Refining a nanobody against a PTS EIIB type-4 domain

The starting design was a 121-residue nanobody, modelled against a PTS EIIB type-4 domain-containing protein from Bacillota. The target sequence may represent only one domain of that protein.

Target: MGIIVCRVDDRLIHGQVATSWIRGNNIEVVVVVDDRIAKDATQLSILKVAAPAEVKVYAQSVEKFTEKYKMGILDKYRTMLVFENVYAPLALVENGIPIKTLNLGGMRFKDGRKQITKALSVSEEEERAIHKLHELGVDLEHRQVMADNKVDVMTLL

Starting nanobody: QVQLVESGGGLVQAGGSLRLSCAASGFTFRDYFLWWYRQAPGKEREWVAAINAGGDVTWYADSVKGRFTISRDNAKNTVYLQMNSLKPEDTAVYYCNVLVRLPGGGAEEYWGQGTQVTVSA

Co-folded model of the target and the binder:
């Protein structure tokens, strides 16, 4: 069991995520890993409503998640990690968490980002973080849903 | 305030060696990966090497594998790049780099000012 899906989505959990990624992989536990969201009980309540009723949803800081992972707590659950940004997954890799594939599902355009695809926009600093993930051996893919053909993010930069 | 200060660059003949240092302050050095990049005139900055927080795992760009060795001394808050068998194409400004997580989320990337390495034929 353990970590089955790792996805960056700046909307975190929404219907497309619930239908494709969560149900499509028989996910039992979703952990949003984010230092800010981990302290936001209102955001967590919204995330729990957005996920399928059978799925447990947690929000944890990078440090707390790393601690719980190394204790083996996730070994018996099919787990999906969700990130609002590319910095949290890079921090997990730096802490020794094995992320083999990272799905860049949605990063919406905003000031300071350059649009790469309809659903993917990155700043210069975000692009460097993506390169760092790649150099550490993480495979980076772009697709919004599992049914889409995946695109290697490194070919789009 | 995070600071990274590179040193040890210079002029060296092809086949020679140099050792670069990067002194770090303003963050908990031992908790972070440290990175080396370089930039040749008229080219984009490119990655060279990385080292994990503990210093026991290293990564290298293909162009420098077997010639360069990254290391760190956590007691001195310093990362090193030992460069052997230098080639004229290694001529560049060398930068150390760190990505520091922010308490409110996100991260901030810091660069040193760089140290010039020039390899003559």
């Amino acid at each position: 069991m353990g970590i089955i899906v790792c996805r960056v989505d700046d909307r975190l959990i929404h219907g497309q995520v619930a239908t494709s990624w969560i149900r499509g992989n028989n996910i039992e536990v979703v952990v949003v890993v984010d230092d800010r969201i981990a302290k936001d009980a209102t955001q967590l309540s919204i995330l729990k409503v957005a996920a399928p009723a059978e799925v447990k949803v947690y929000a944890q800081s990078v440090e707390k998640f790393t601690e719980k992972y190394k204790m083996g707590i996730l070994d018996k659950y099919r787990t999906m990690l969700v990130f609002e940004n590319v910095y949290a997954p890079l921090a997990l890799v730096e802490n020794g968490i094995p992320i083999k594939t990272l799905n860049l599902g949605g990063m919406r355009f905003k000031d300071g980002r350059k649009q790469i695809t309809k659903a993917l926009s990155v700043s210069e600093e975000e692009e460097r973080a993506i390169h760092k993930l790649h150099e550490l051996g993480v495979d980076l893919e772009h697709r919004q849903v599992m049914a889409d053909n995946k695109v290697d993010v490194m070919t789009l930069l | 305030q995070v600071q990274l200060v590179e040193s040890g660059g210079g002029l060296v003949q092809a086949g020679g060696s140099l050792r670069l240092s990067c002194a770090a302050s303003g963050f908990t050095f031992r908790d972070y990966f440290l990175w080396w990049y370089r930039q040749a005139p008229g080219k984009e900055r490119e990655w060279v090497a990385a080292i994990n927080a503990g210093g026991d795992v290293t990564w290298y760009a293909d162009s420098v594998k077997g010639r360069f060795t990254i290391s760190r001394d956590n007691a001195k808050n310093t990362v090193y790049l030992q460069m052997n068998s230098l080639k004229p194409e290694d001529t560049a400004v060398y930068y150390c780099n760190v990505l520091v997580r922010l308490p409110g989320g996100g991260a901030e990337e810091y660069w040193g000012q760089g140290t010039q390495v020039t390899v003559s034929a």

Structures and outcomes alike came from computation, not from experiment. Numbering runs sequentially along each chain and follows no antibody scheme.

The nanobody met a mostly helical surface with both its CDR loops and its framework. Its Phe33, Trp35, Trp47 and Trp59 covered a patch formed by target Glu94, Lys132, Glu135 and Leu136, while its Tyr37 and Asn97 hydrogen-bonded to target Lys132. In CDR3, Leu99, Arg101 and Ala107 rested against target Leu90, Ala91 and Tyr87, respectively. Binder Glu109 formed salt bridges with target Arg128 and Lys132, though it also lay near the like charge of target Glu125. Each round changed the incumbent, meaning the best nanobody so far, and was judged against it.

Round 1. Tyrosine went in place of Arg101, a CDR3 residue that had leaned on target Ala91. The prediction was that this binder should hold the target more avidly than the starting design, and it became the incumbent. Tyr101 lay against target Tyr87, Leu90, Ala91 and Glu94 and hydrogen-bonded to that glutamate. An aromatic ring probably suited this largely nonpolar patch better than a flexible, charged chain.

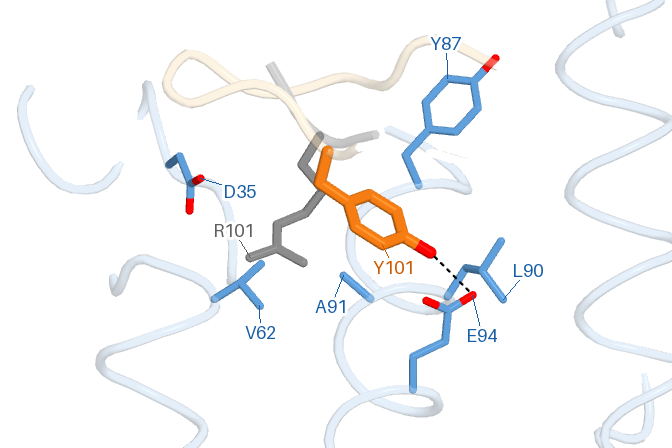
Tyrosine in place of Arg101, with the old side chain in gray, the new one in orange, and target residues including Tyr87, Leu90, Ala91 and Glu94 in blue. Only one of the repeated predictions is pictured each time, with dashes for its possible hydrogen bonds; the text goes by what most predictions agree on, which may be fewer bonds.

Round 2. The change was alanine in place of Phe33 in CDR1, where the ring had touched target Glu94 and Leu136. It was flagged as a possible gain in predicted affinity and was kept. Ala33 still met target Glu94 but no longer reached Leu136. Binder Tyr37 gained a hydrogen bond to target Glu135, while binder Tyr101 lost its packing against target Leu90 and Glu94. Removing the ring may have let the neighboring framework settle more comfortably.

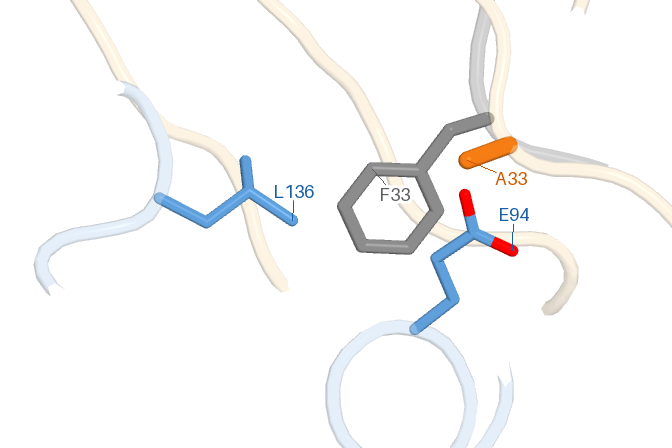
Alanine in place of Phe33, beside target Glu94 and Leu136.

Round 3. Leucine was tried in place of Ala107, which sat in CDR3 against target Tyr87. Per the model, binding moved sharply downward, and the incumbent stayed. The variant could not be placed reliably on the target, so its contacts were unknown. One plausible reading is that there was too little room for a larger, branched side chain.

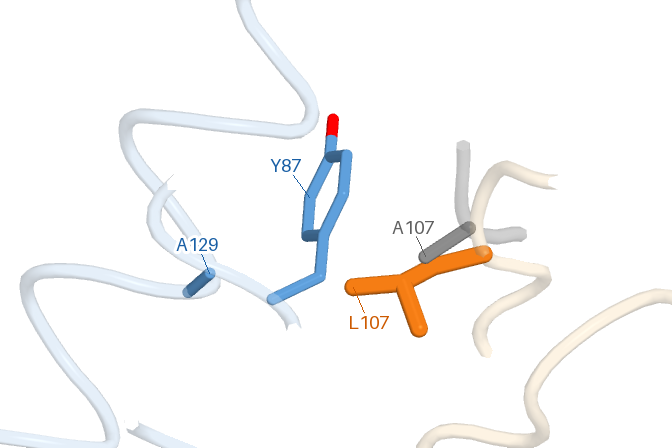
Leucine in place of Ala107, with target Tyr87 and Ala129.

Round 4. Two CDR3 changes came together: phenylalanine in place of Tyr101 and glycine in place of Ala107. The tyrosine had touched target Tyr87 and Ala91 and hydrogen-bonded to Glu94, and the alanine had touched target Tyr87. In silico, affinity improved over the incumbent, and both changes were carried forward. Phe101 lacked the hydrogen bond but lay against target Tyr87, Leu90, Ala91 and Glu94, while Gly107 only grazed target Tyr87 and Glu125. The backbone of binder Ala33 gained a hydrogen bond to target Glu94. Target Glu135 gained one from binder Trp35, along with packing from binder Tyr37. The whole face may have seated more closely, but neither change could be credited alone.

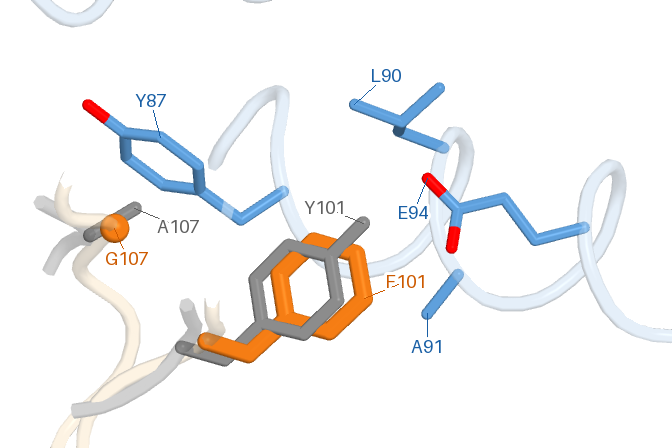
Phenylalanine in place of Tyr101 and glycine in place of Ala107, with target Tyr87, Leu90, Ala91 and Glu94.

Round 5. Serine went in place of Ala53 in CDR2, whose backbone had been hydrogen-bonded to the backbone of target Glu94. The change was predicted to strongly disfavor complex formation and was dropped. Ser53 made no lasting contact, and target Glu94 also lost its bond to binder Ala33 and its packing with binder Phe101. Farther off, binder Glu109 lost packing against target Lys132. The added hydroxyl probably disturbed a close approach between the two backbones.

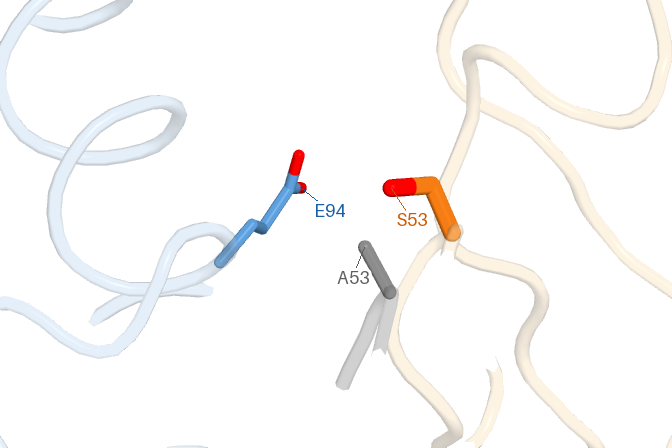
Serine in place of Ala53, with target Glu94.

Round 6. Alanine was put in place of Gly106, a CDR3 residue that had just brushed target Tyr87. The modelled interaction suffered greatly, so the glycine stayed. No dependable binding arrangement emerged to show why. Glycine allows backbone angles that other residues resist, and the loop may have needed that freedom.

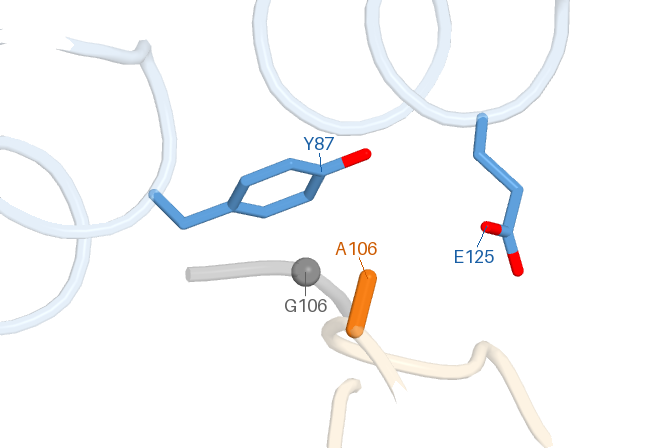
Alanine in place of Gly106, laid onto the earlier design's pose beside target Tyr87 and Glu125.

Round 7. This round combined leucine in place of Gly107 with serine in place of Glu108, both in CDR3. The glycine had lightly touched target Tyr87 and Glu125, and the glutamate had had no regular partner on the target. The variant was expected to bind far less avidly than the incumbent and was set aside. Its position on the target was uncertain. Round 3 made leucine the likelier culprit, although the serine was never tested alone.

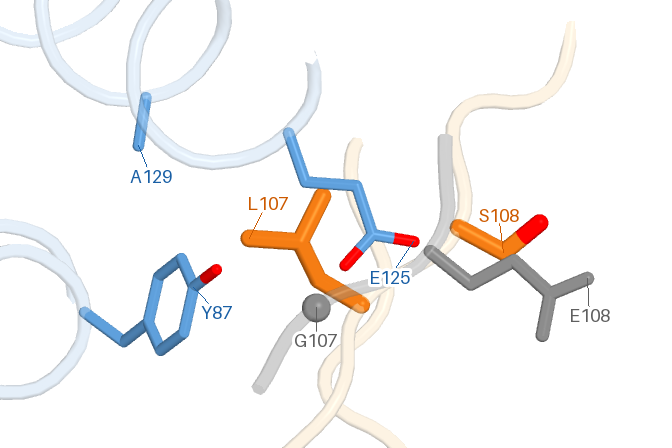
Leucine in place of Gly107 and serine in place of Glu108, with target Tyr87, Glu125 and Ala129.

Round 8. Proline went in place of Ala50, a CDR2 residue in faint contact with target Leu136. The computation flagged a possible large loss of affinity, and the incumbent stood. There was no trustworthy pose to inspect. Proline restricts the backbone and removes an amide hydrogen, so it may have distorted the strand leading into CDR2.

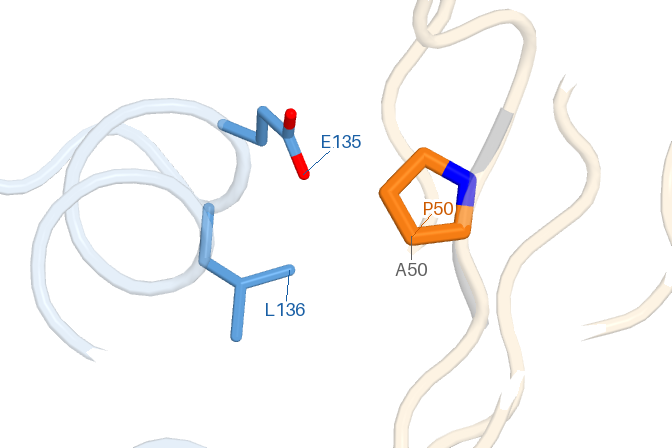
Proline in place of Ala50, superimposed on the earlier design's pose with target Glu135 and Leu136.

Round 9. CDR3 received proline in place of Gly107 and phenylalanine in place of Glu109. The glycine had skimmed target Tyr87 and Glu125, while the glutamate had formed salt bridges with target Arg128 and Lys132. Modelled binding moved steeply downward, and neither change was kept. The model settled on no clear arrangement. Losing the charge pairing and stiffening the loop were both plausible causes, and this round could not separate them.

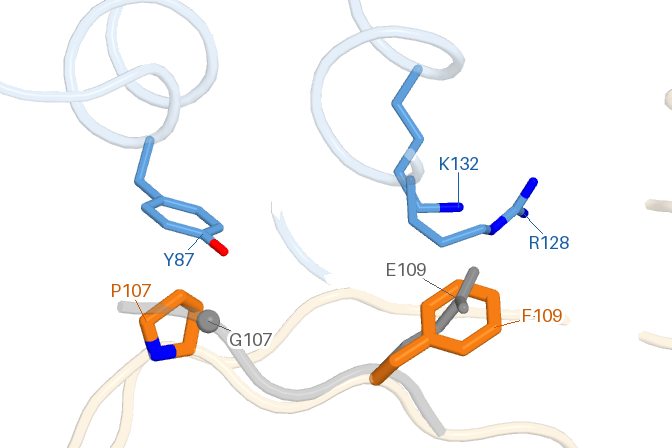
Proline in place of Gly107 and phenylalanine in place of Glu109, laid onto the earlier design's pose with target Tyr87, Arg128 and Lys132.

Round 10. Phenylalanine in place of Tyr32 in CDR1 was paired with tyrosine in place of Gly106 in CDR3. The old residues had made only glancing contact, with target Glu94 and Tyr87 respectively. Computed affinity declined greatly relative to the incumbent, and the pair was discarded. The variant's placement was too doubtful to interpret. Since even alanine had fared badly at binder position 106, losing that glycine might have been enough, but an effect of Phe32 could not be excluded.

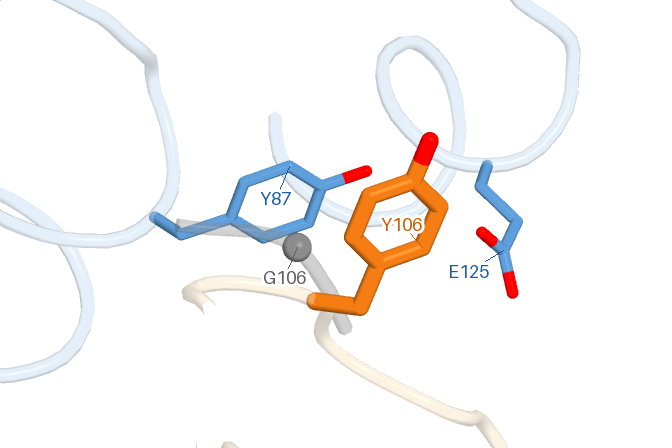
Tyrosine in place of Gly106, overlaid on the earlier design's pose with target Tyr87 and Glu125.

Round 11. Isoleucine went in place of Tyr32, the CDR1 residue at the fringe of target Glu94. By the model's account, this likely disfavored complex formation by a wide margin, and the tyrosine stayed. Ile32 found no consistent contact. The backbones of binder Ala33 and Ala53 both lost their hydrogen bonds to target Glu94, and binder Glu109 lost packing against target Lys132. Although it hardly met the target, the aromatic ring may have supported the loop shape behind those bonds.

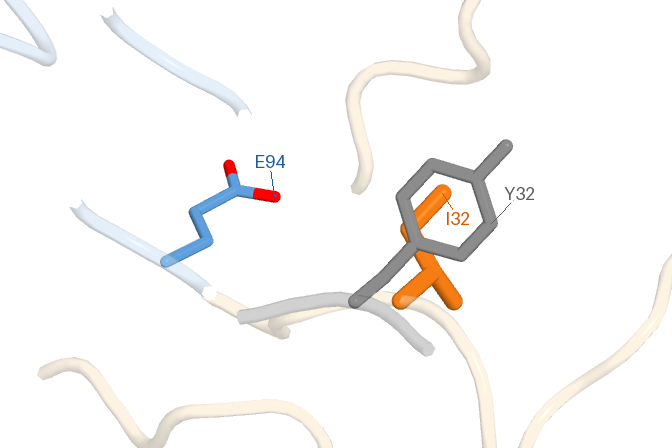
Isoleucine in place of Tyr32, with target Glu94.

Round 12. Arginine was tried in place of Glu108, a CDR3 residue with no persistent contact on the target. The predicted interaction benefited, and this variant became the incumbent. Arg108 had no stable partner either, so contacts did not explain the gain. Reversing the charge may have eased longer-range repulsion from acidic target residues such as Glu125.

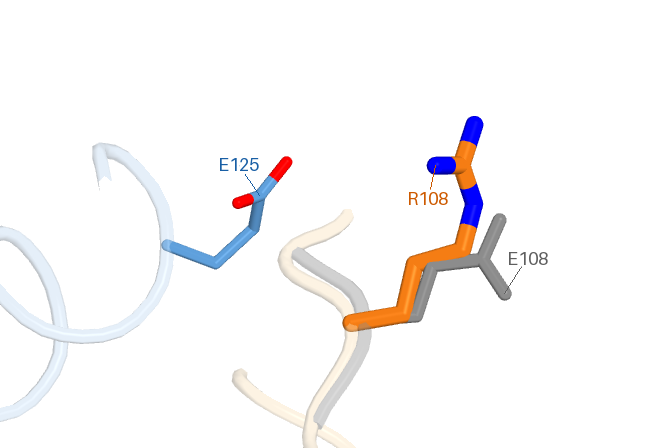
Arginine in place of Glu108, with target Glu125.

Round 13. Serine went in place of Leu99 in CDR3, which by then nestled against target Tyr87, Ala129 and Lys132. This binder was expected to hold the target much less avidly than the incumbent and was rejected. Ser99 hydrogen-bonded to target Lys132 but gave up the leucine's packing. Binder Ala33 lost its bond to target Glu94, and binder Trp35 lost both its packing there and its bond to target Glu135. A new polar contact apparently could not make up for the missing bulk.

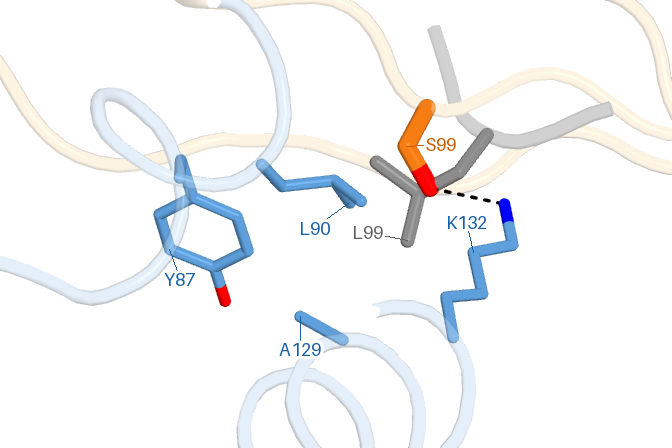
Serine in place of Leu99, among target Tyr87, Leu90, Ala129 and Lys132.

Round 14. Tyrosine was then put in place of Leu99, again replacing the side chain that met target Tyr87, Ala129 and Lys132. The change was flagged as possibly neutral for predicted affinity, so leucine remained. Tyr99 kept those partners, added target Leu90 and Arg128, and hydrogen-bonded to the backbone of target Glu125, while binder Trp35 lost its packing against target Glu94. Together with round 13, this suggested that the site needed a sizable nonpolar surface, and that leucine already supplied enough.

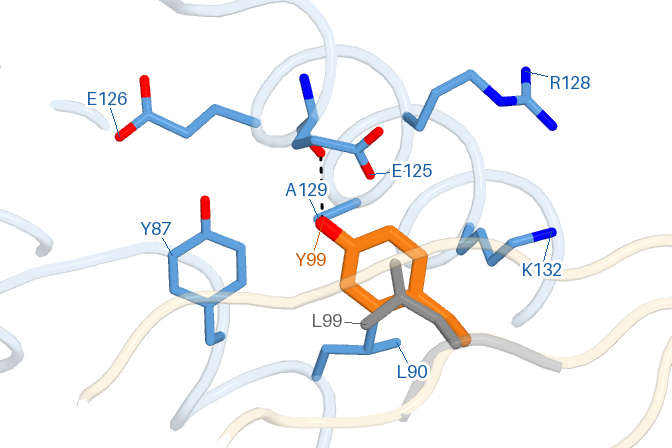
Tyrosine in place of Leu99, with target residues including Tyr87, Leu90, Glu125, Arg128, Ala129 and Lys132.

Round 15. Glutamate went in place of Asp31, a CDR1 residue in marginal contact with target Glu94 and Asn95. Per the model, binding moved neither clearly up nor down, and the incumbent was retained. Glu31 brushed the same residues. A slightly longer side chain with the same charge probably mattered little at the rim of the interface.

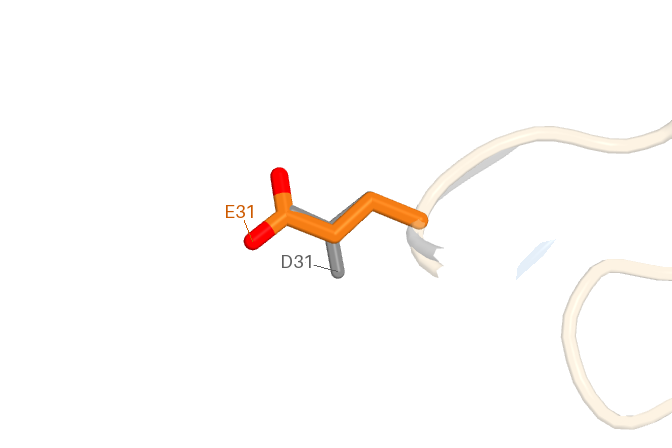
Glutamate in place of Asp31, with no target residue near enough to be drawn.

Round 16. Arginine was put in place of Gly105, which had grazed target Asn85 and Tyr87 from CDR3. In silico, affinity declined relative to the incumbent, and the change was not kept. Arg105 did not engage the target steadily. Binder Ala33 lost its hydrogen bond to target Glu94, and binder Trp35 lost its packing there and its bond to target Glu135. These distant losses suggested that altering the loop had shifted how the nanobody sat.

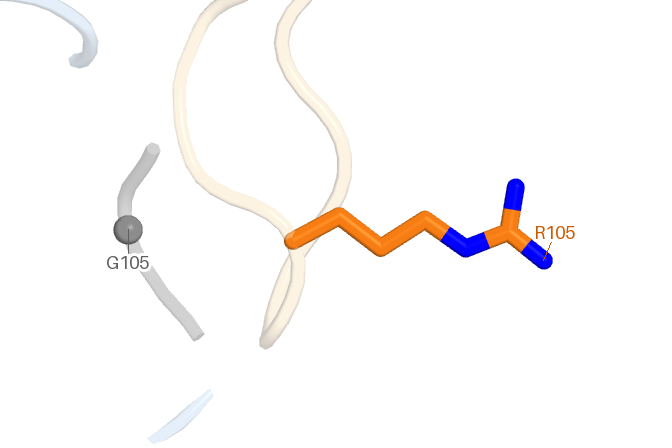
Arginine in place of Gly105, with the old binder laid onto the new pose and no target residue close enough to be drawn.

The best design overall was the incumbent from round 12. It carried alanine in place of Phe33, phenylalanine in place of Arg101, glycine in place of Ala107 and arginine in place of Glu108. It was predicted to bind far better than the starting design, and its interface was modelled with confidence.

Final nanobody: QVQLVESGGGLVQAGGSLRLSCAASGFTFRDYALWWYRQAPGKEREWVAAINAGGDVTWYADSVKGRFTISRDNAKNTVYLQMNSLKPEDTAVYYCNVLVFLPGGGGREYWGQGTQVTVSA

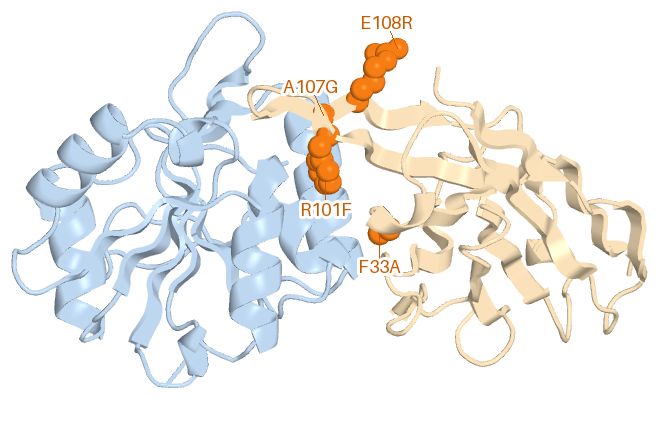
The whole final complex, with the target in pale blue, the binder in pale orange and the side chains that differ from the start as orange spheres.

Against this target, the predictions favored nonpolar bulk at two CDR3 positions. Binder position 101 did best with an aromatic ring over target Tyr87, Leu90, Ala91 and Glu94. Binder position 99 accepted leucine or tyrosine, but not serine, against target Tyr87, Ala129 and Lys132. Nearby, the acidic binder Glu109 paired with target Arg128 and Lys132, though it was never changed alone. Binder Trp35, Tyr37, Trp47, Trp59 and Asn97, none of them varied, supplied aromatic packing and hydrogen bonds around target Lys132, Glu135 and Leu136.

The predictions also favored small residues where the chains approached each other: alanine at binder positions 33 and 53, whose backbones bonded to target Glu94, and glycine at binder positions 105 to 107. Arginine was preferred to glutamate at binder position 108, and either acidic residue served at 31. The binder changes to avoid, by these predictions, were added bulk in the glycine stretch, proline at 50, serine at 53 or 99, and isoleucine in place of Tyr32. Several of those positions hardly touched the target, so light contact was no sign that a residue was free to change.